The target is a DUF3077 domain-containing protein from Pseudomonas.

Target sequence: MSHPKNSTSKALAQVAVTQPFEVVDHMKDEFLQVRHDVAVTDALELSSARLSEVLLFIRDHTDEESGLRNSGVHLIQEHLAGAKALLDSSVNGIIAAQRAGGAQ

Starting minibinder sequence: SSFVDELAYAVRLAAKAGYEEALEKIFKAIKLHFILKLLTDPNFDPEEFREFFKEIYEETGDEEFAKRIDEVYDEEVS

All structures and binding outcomes described here were computed, and none was measured in an experiment.

The first mutant, Ala29Ile, was predicted to bind far more tightly than the starting design and became the baseline. The starting binder could not be placed reliably on the target, whereas the mutant settled with Ile29, in its second helix, against target Leu44 and Ser48. The larger, branched side chain probably supplied a hydrophobic anchor that alanine was too short to provide.

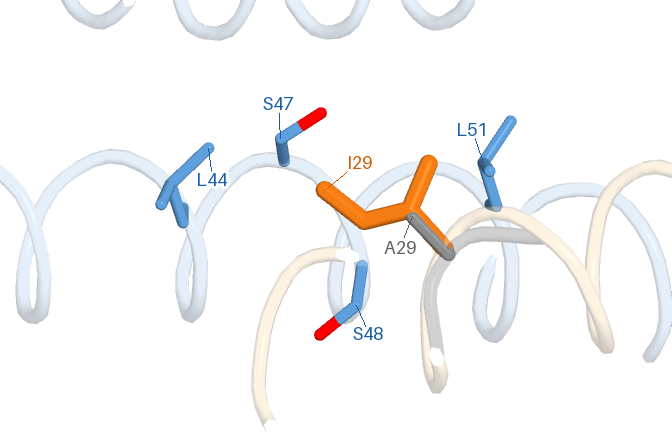
Ala29Ile beside target Leu44, Ser47, Ser48 and Leu51, with the old side chain in gray, the new one in orange and target residues in blue. The close-ups each come from a single predicted structure, whose polar contacts are dashed; the description keeps to bonds found in a majority of the models.

Ile29Ser was predicted to be strongly deleterious. With a small polar residue replacing the isoleucine that lay against target Leu44 and Ser48, the binder no longer had a well-defined position. Alanine and serine together suggested that this site needs nonpolar bulk, and Ile29 stayed.

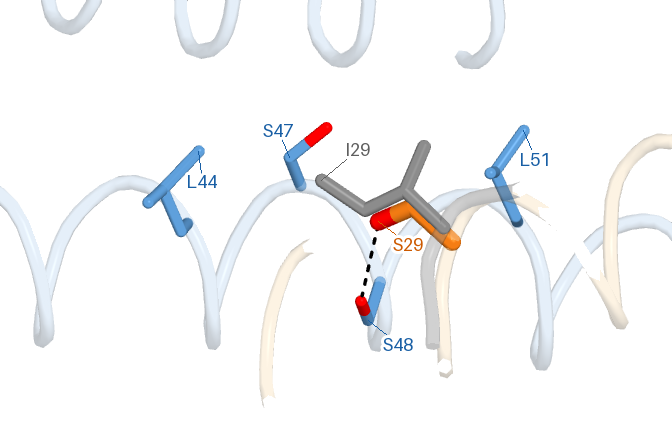
Ile29Ser among target Leu44, Ser47, Ser48 and Leu51.

The Lys25Val mutant was predicted to bind much more weakly and was dropped. Lys25, in the binder's second helix, had rested against target Thr41, Leu44 and Glu45 and formed a salt bridge with that glutamate. Valine has neither the reach nor the charge for this job, which may explain why no dependable binding arrangement emerged.

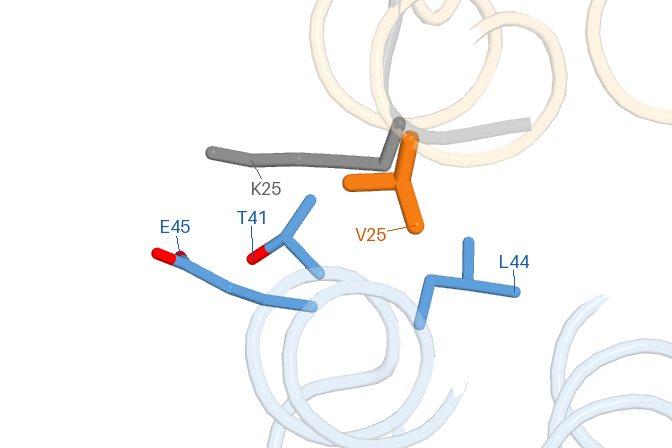
Lys25Val laid onto the baseline pose, with target Thr41, Leu44 and Glu45.

For Glu21Arg, the prediction was weaker binding, so the baseline stood. Glu21, near the start of the binder's second helix, sat against target Thr41, while arginine only grazed it. The reduced packing may have mattered, although the edit also reversed the charge, and the two effects could not be separated.

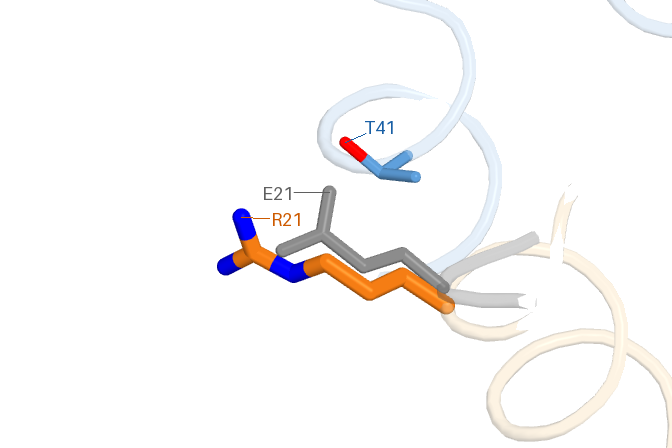
Glu21Arg next to target Thr41.

Tyr9Leu, in the binder's first helix, was predicted to be beneficial and joined Ile29 in the baseline. Tyrosine had contacted target Val91 and Ile95, and leucine kept only Val91, so the contacts alone did not explain the gain. One possibility is that a compact aliphatic side chain suited this nonpolar patch better than a large ring bearing a hydroxyl.

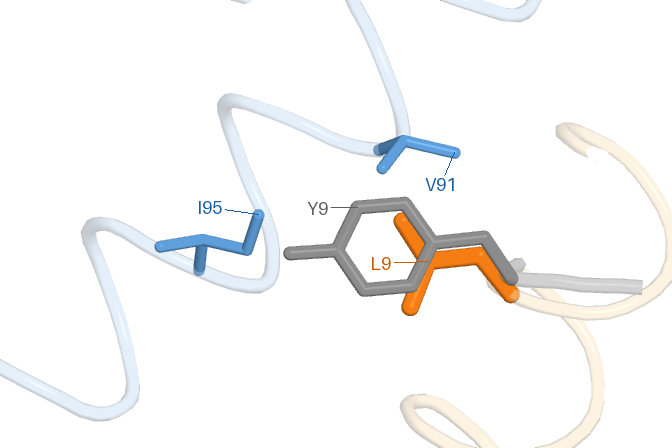
Tyr9Leu with target Val91 and Ile95.

With Lys28Tyr, the binder was predicted to bind more weakly, and the edit was set aside. Both side chains reached from the second helix to target Ser48, but only lysine made a salt bridge with target Glu45. The aromatic ring apparently offered too little in exchange for a positive charge near that acid.

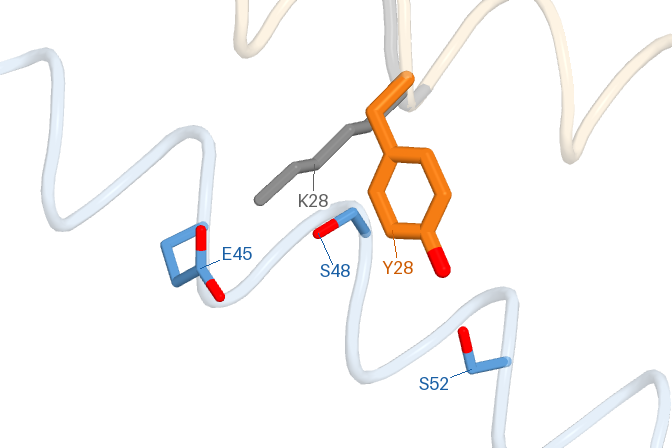
Lys28Tyr near target Glu45, Ser48 and Ser52.

Ala10Lys was predicted to be highly deleterious and was not kept. Ala10, in the binder's first helix, made only glancing contact with target Leu87 and Val91, yet the lysine mutant could not be positioned with any certainty. A long, charged side chain was probably hard to accommodate so close to these hydrophobic residues.

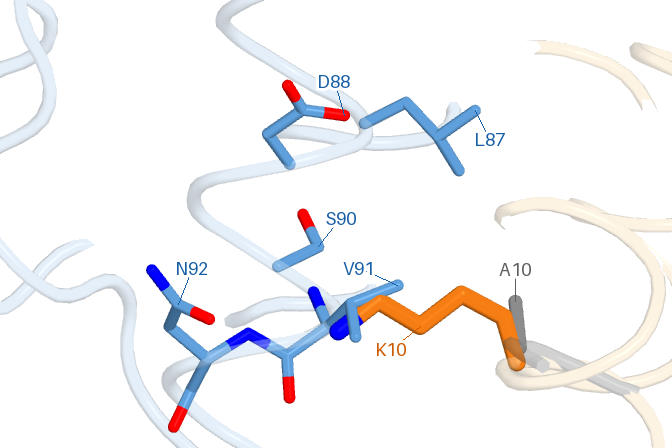
Ala10Lys overlaid on the baseline pose, with target residues including Leu87, Asp88 and Val91.

The Tyr19Asp mutant was predicted to bind far more weakly, leaving the baseline unchanged. Tyr19, in the loop between the binder's first two helices, had leaned on target Thr41. With aspartate there, the modelled complex became uncertain, plausibly because a short, charged group could not replace the ring's broad packing surface.

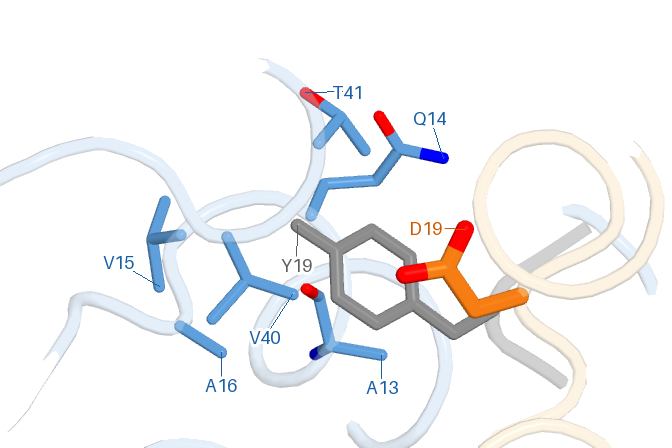
Tyr19Asp with target Ala13 through Ala16, Val40 and Thr41.

Much weaker binding was predicted for Phe3Leu, so phenylalanine remained. From the beginning of the binder's first helix, Phe3 spanned target Ala83, Lys84 and Leu87, whereas leucine reached only Lys84. A new contact between binder Tyr19 and target Val40 did not compensate. Hydrophobicity alone seemed insufficient here, with the size and flat shape of the ring likely to matter too.

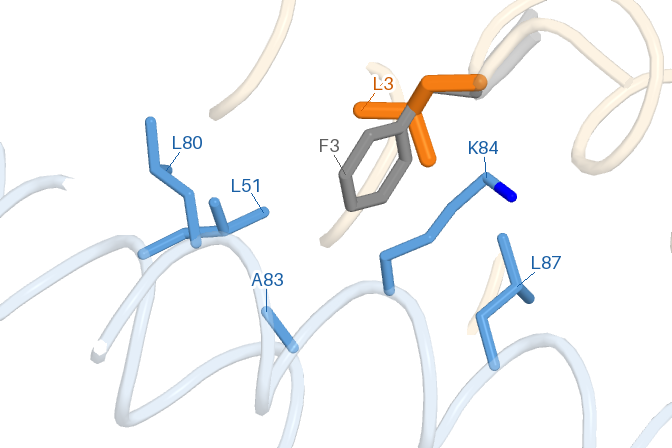
Phe3Leu beside target Leu51, Leu80, Ala83, Lys84 and Leu87.

Lys25Gln was predicted to be strongly deleterious and was discarded. Glutamine preserved the packing against target Leu44 and Glu45, and binder Tyr19 picked up target Val40, but the salt bridges to Glu45 from both binder position 25 and binder Lys28 disappeared. Taken with the valine mutant, this pointed to lysine's charge as the important feature, since keeping its packing partners was not enough.

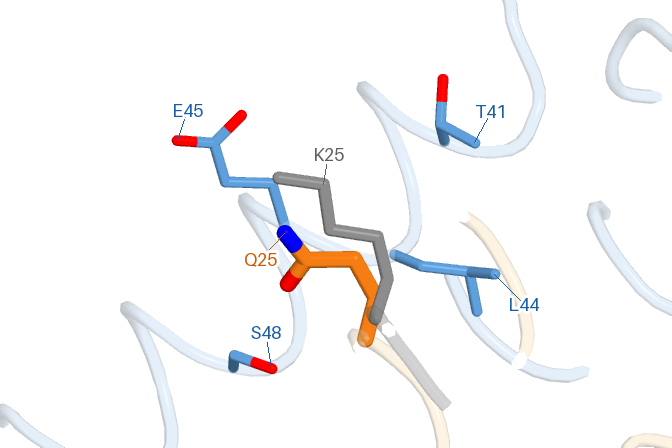
Lys25Gln with target Thr41, Leu44, Glu45 and Ser48.

The binder carrying Tyr19Asn was predicted to bind much more weakly and did not replace the baseline. It shifted on the target: where tyrosine had met target Thr41, asparagine merely brushed target Thr62, and binder Lys25 came away from target Leu44. Because neutral asparagine fared badly as well as aspartate, the missing ring was a likelier common cause than charge.

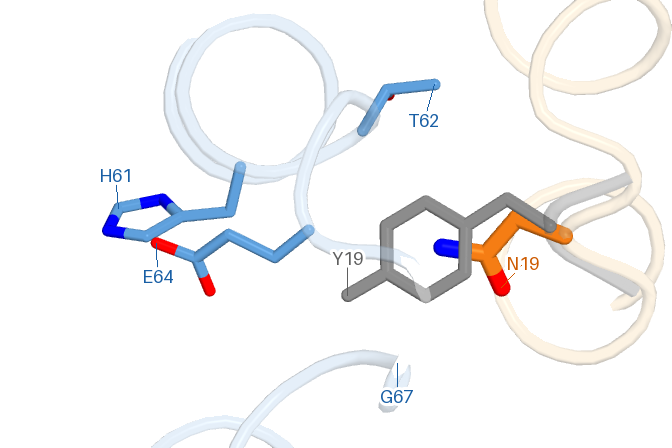
Tyr19Asn with the old binder laid onto the new pose, near target His61, Thr62, Glu64 and Gly67.

Lys16Arg was predicted to be neutral, and the baseline kept its lysine. At the end of the binder's first helix, Lys16 had only skimmed target Gln98, and arginine found no lasting partner, although binder Lys25 gained contact with target Thr41. Exchanging one positive residue for another at the rim of the interface appeared to matter little.

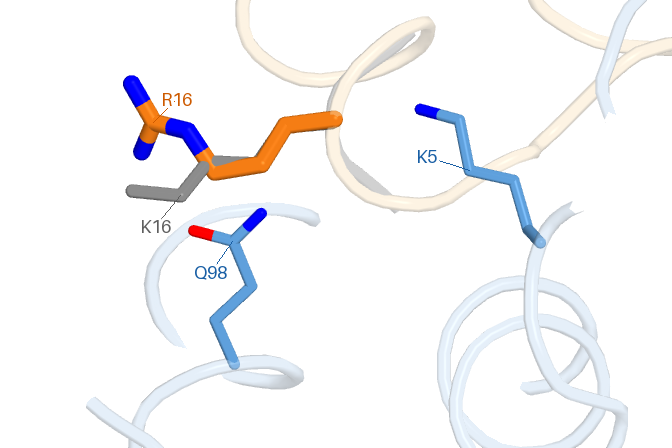
Lys16Arg with target Lys5 and Gln98.

For Ala10Trp, binding was predicted to be far weaker, so alanine stayed. Its light contact with target Leu87 and Val91 gave way to a complex with no reliable arrangement. Lysine and tryptophan differ greatly in chemistry but are both large, which suggested a shortage of room. A residue that makes little contact does not necessarily have space to grow.

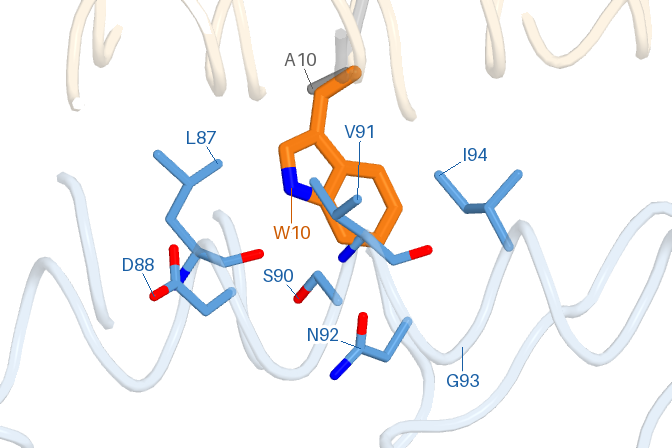
Ala10Trp superimposed on the baseline pose, with target residues including Leu87, Val91 and Ile94.

The Glu6Gln mutant was predicted to bind more tightly and became the baseline, carrying Leu9 and Ile29 with it. Glu6, in the binder's first helix, had touched target Leu87, Asp88 and Val91, placing its negative charge close to that of Asp88. Glutamine gave up Val91 but kept the other two and hydrogen-bonded to Asp88, while binder Phe3 gained target Leu51. Replacing a repulsion with a hydrogen bond was the likely benefit.

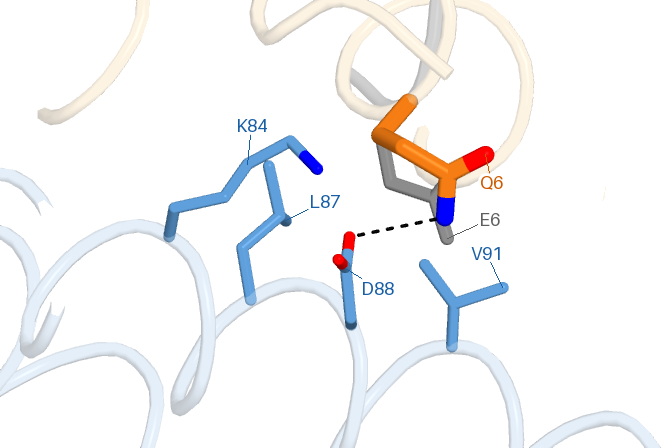
Glu6Gln beside target Lys84, Leu87, Asp88 and Val91.

Gln6Lys was predicted to be neutral and was not adopted. Lysine replaced the hydrogen bond to target Asp88 with a salt bridge, kept target Leu87 and added target Val91. Elsewhere, binder Ser1 lost its backbone hydrogen bond to target Lys84, and binder Phe3 lost target Ala83. These changes may have cancelled out, or removing the negative charge may already have delivered most of the available benefit.

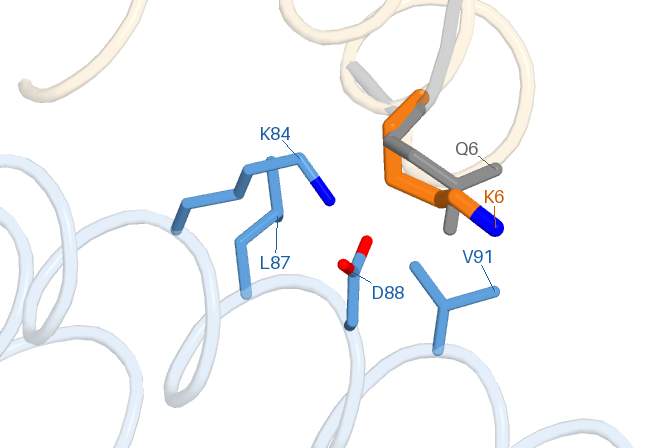
Gln6Lys beside target Lys84, Leu87, Asp88 and Val91.

With Leu13Val, the binder was predicted to bind about as tightly as the baseline, which retained leucine. In the first helix, Leu13 lay against target Ile95 and made a backbone hydrogen bond to target Gln98, while valine contacted target Ile94 and Ile95 without that bond. Binder Ala17 gained contact with Gln98, and binder Tyr19 lost a hydrogen bond to the backbone of target Ala13. The trade appeared to be roughly even.

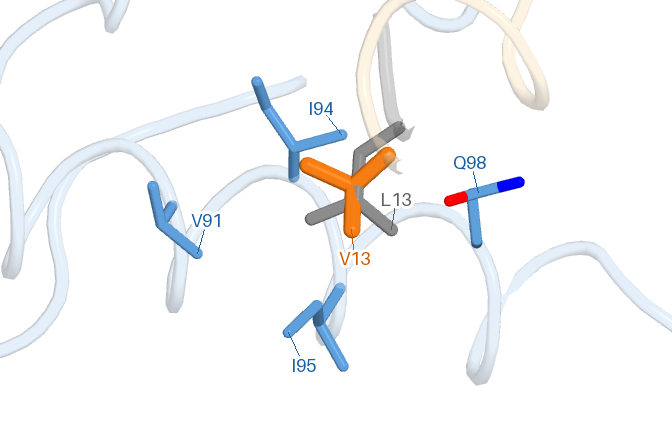
Leu13Val with target Val91, Ile94, Ile95 and Gln98.

The best design overall was Glu6Gln + Tyr9Leu + Ala29Ile. It was predicted to bind far more tightly than the starting design, and its interface was modelled with confidence.

Final sequence: SSFVDQLALAVRLAAKAGYEEALEKIFKIIKLHFILKLLTDPNFDPEEFREFFKEIYEETGDEEFAKRIDEVYDEEVS

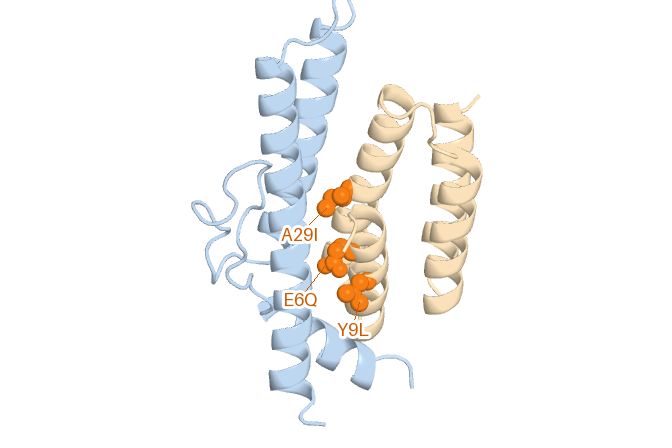
The whole final complex, with the target in pale blue, the binder in pale orange and the side chains that differ from the start as orange spheres.

The predictions favored a binder that laid two helices and their connecting loop against the target. On the second helix, position 29 needed a substantial hydrophobic side chain such as isoleucine against target Leu44, Ser47 and Ser48. Binder Ile26, Leu32, Ile35 and Leu36 extended that nonpolar face, though none was varied. Aromatic rings were preferred at binder position 3, against target Leu51, Ala83, Lys84 and Leu87, and at loop position 19, against target Ala13, Gln14, Val40 and Thr41. Along the target's Val91 and Ile95 patch, leucine was favored over tyrosine at binder position 9, and either leucine or valine served at 13.

Near the target's acids, the predictions favored lysine at binder position 25 to pair with Glu45, another lysine at 28, and glutamine or lysine at 6 opposite Asp88. They argued against an acid at binder position 6, bulky replacements for Ala10, short polar residues at 19 or 29, arginine in place of Glu21 and any loss of the positive charge at 25.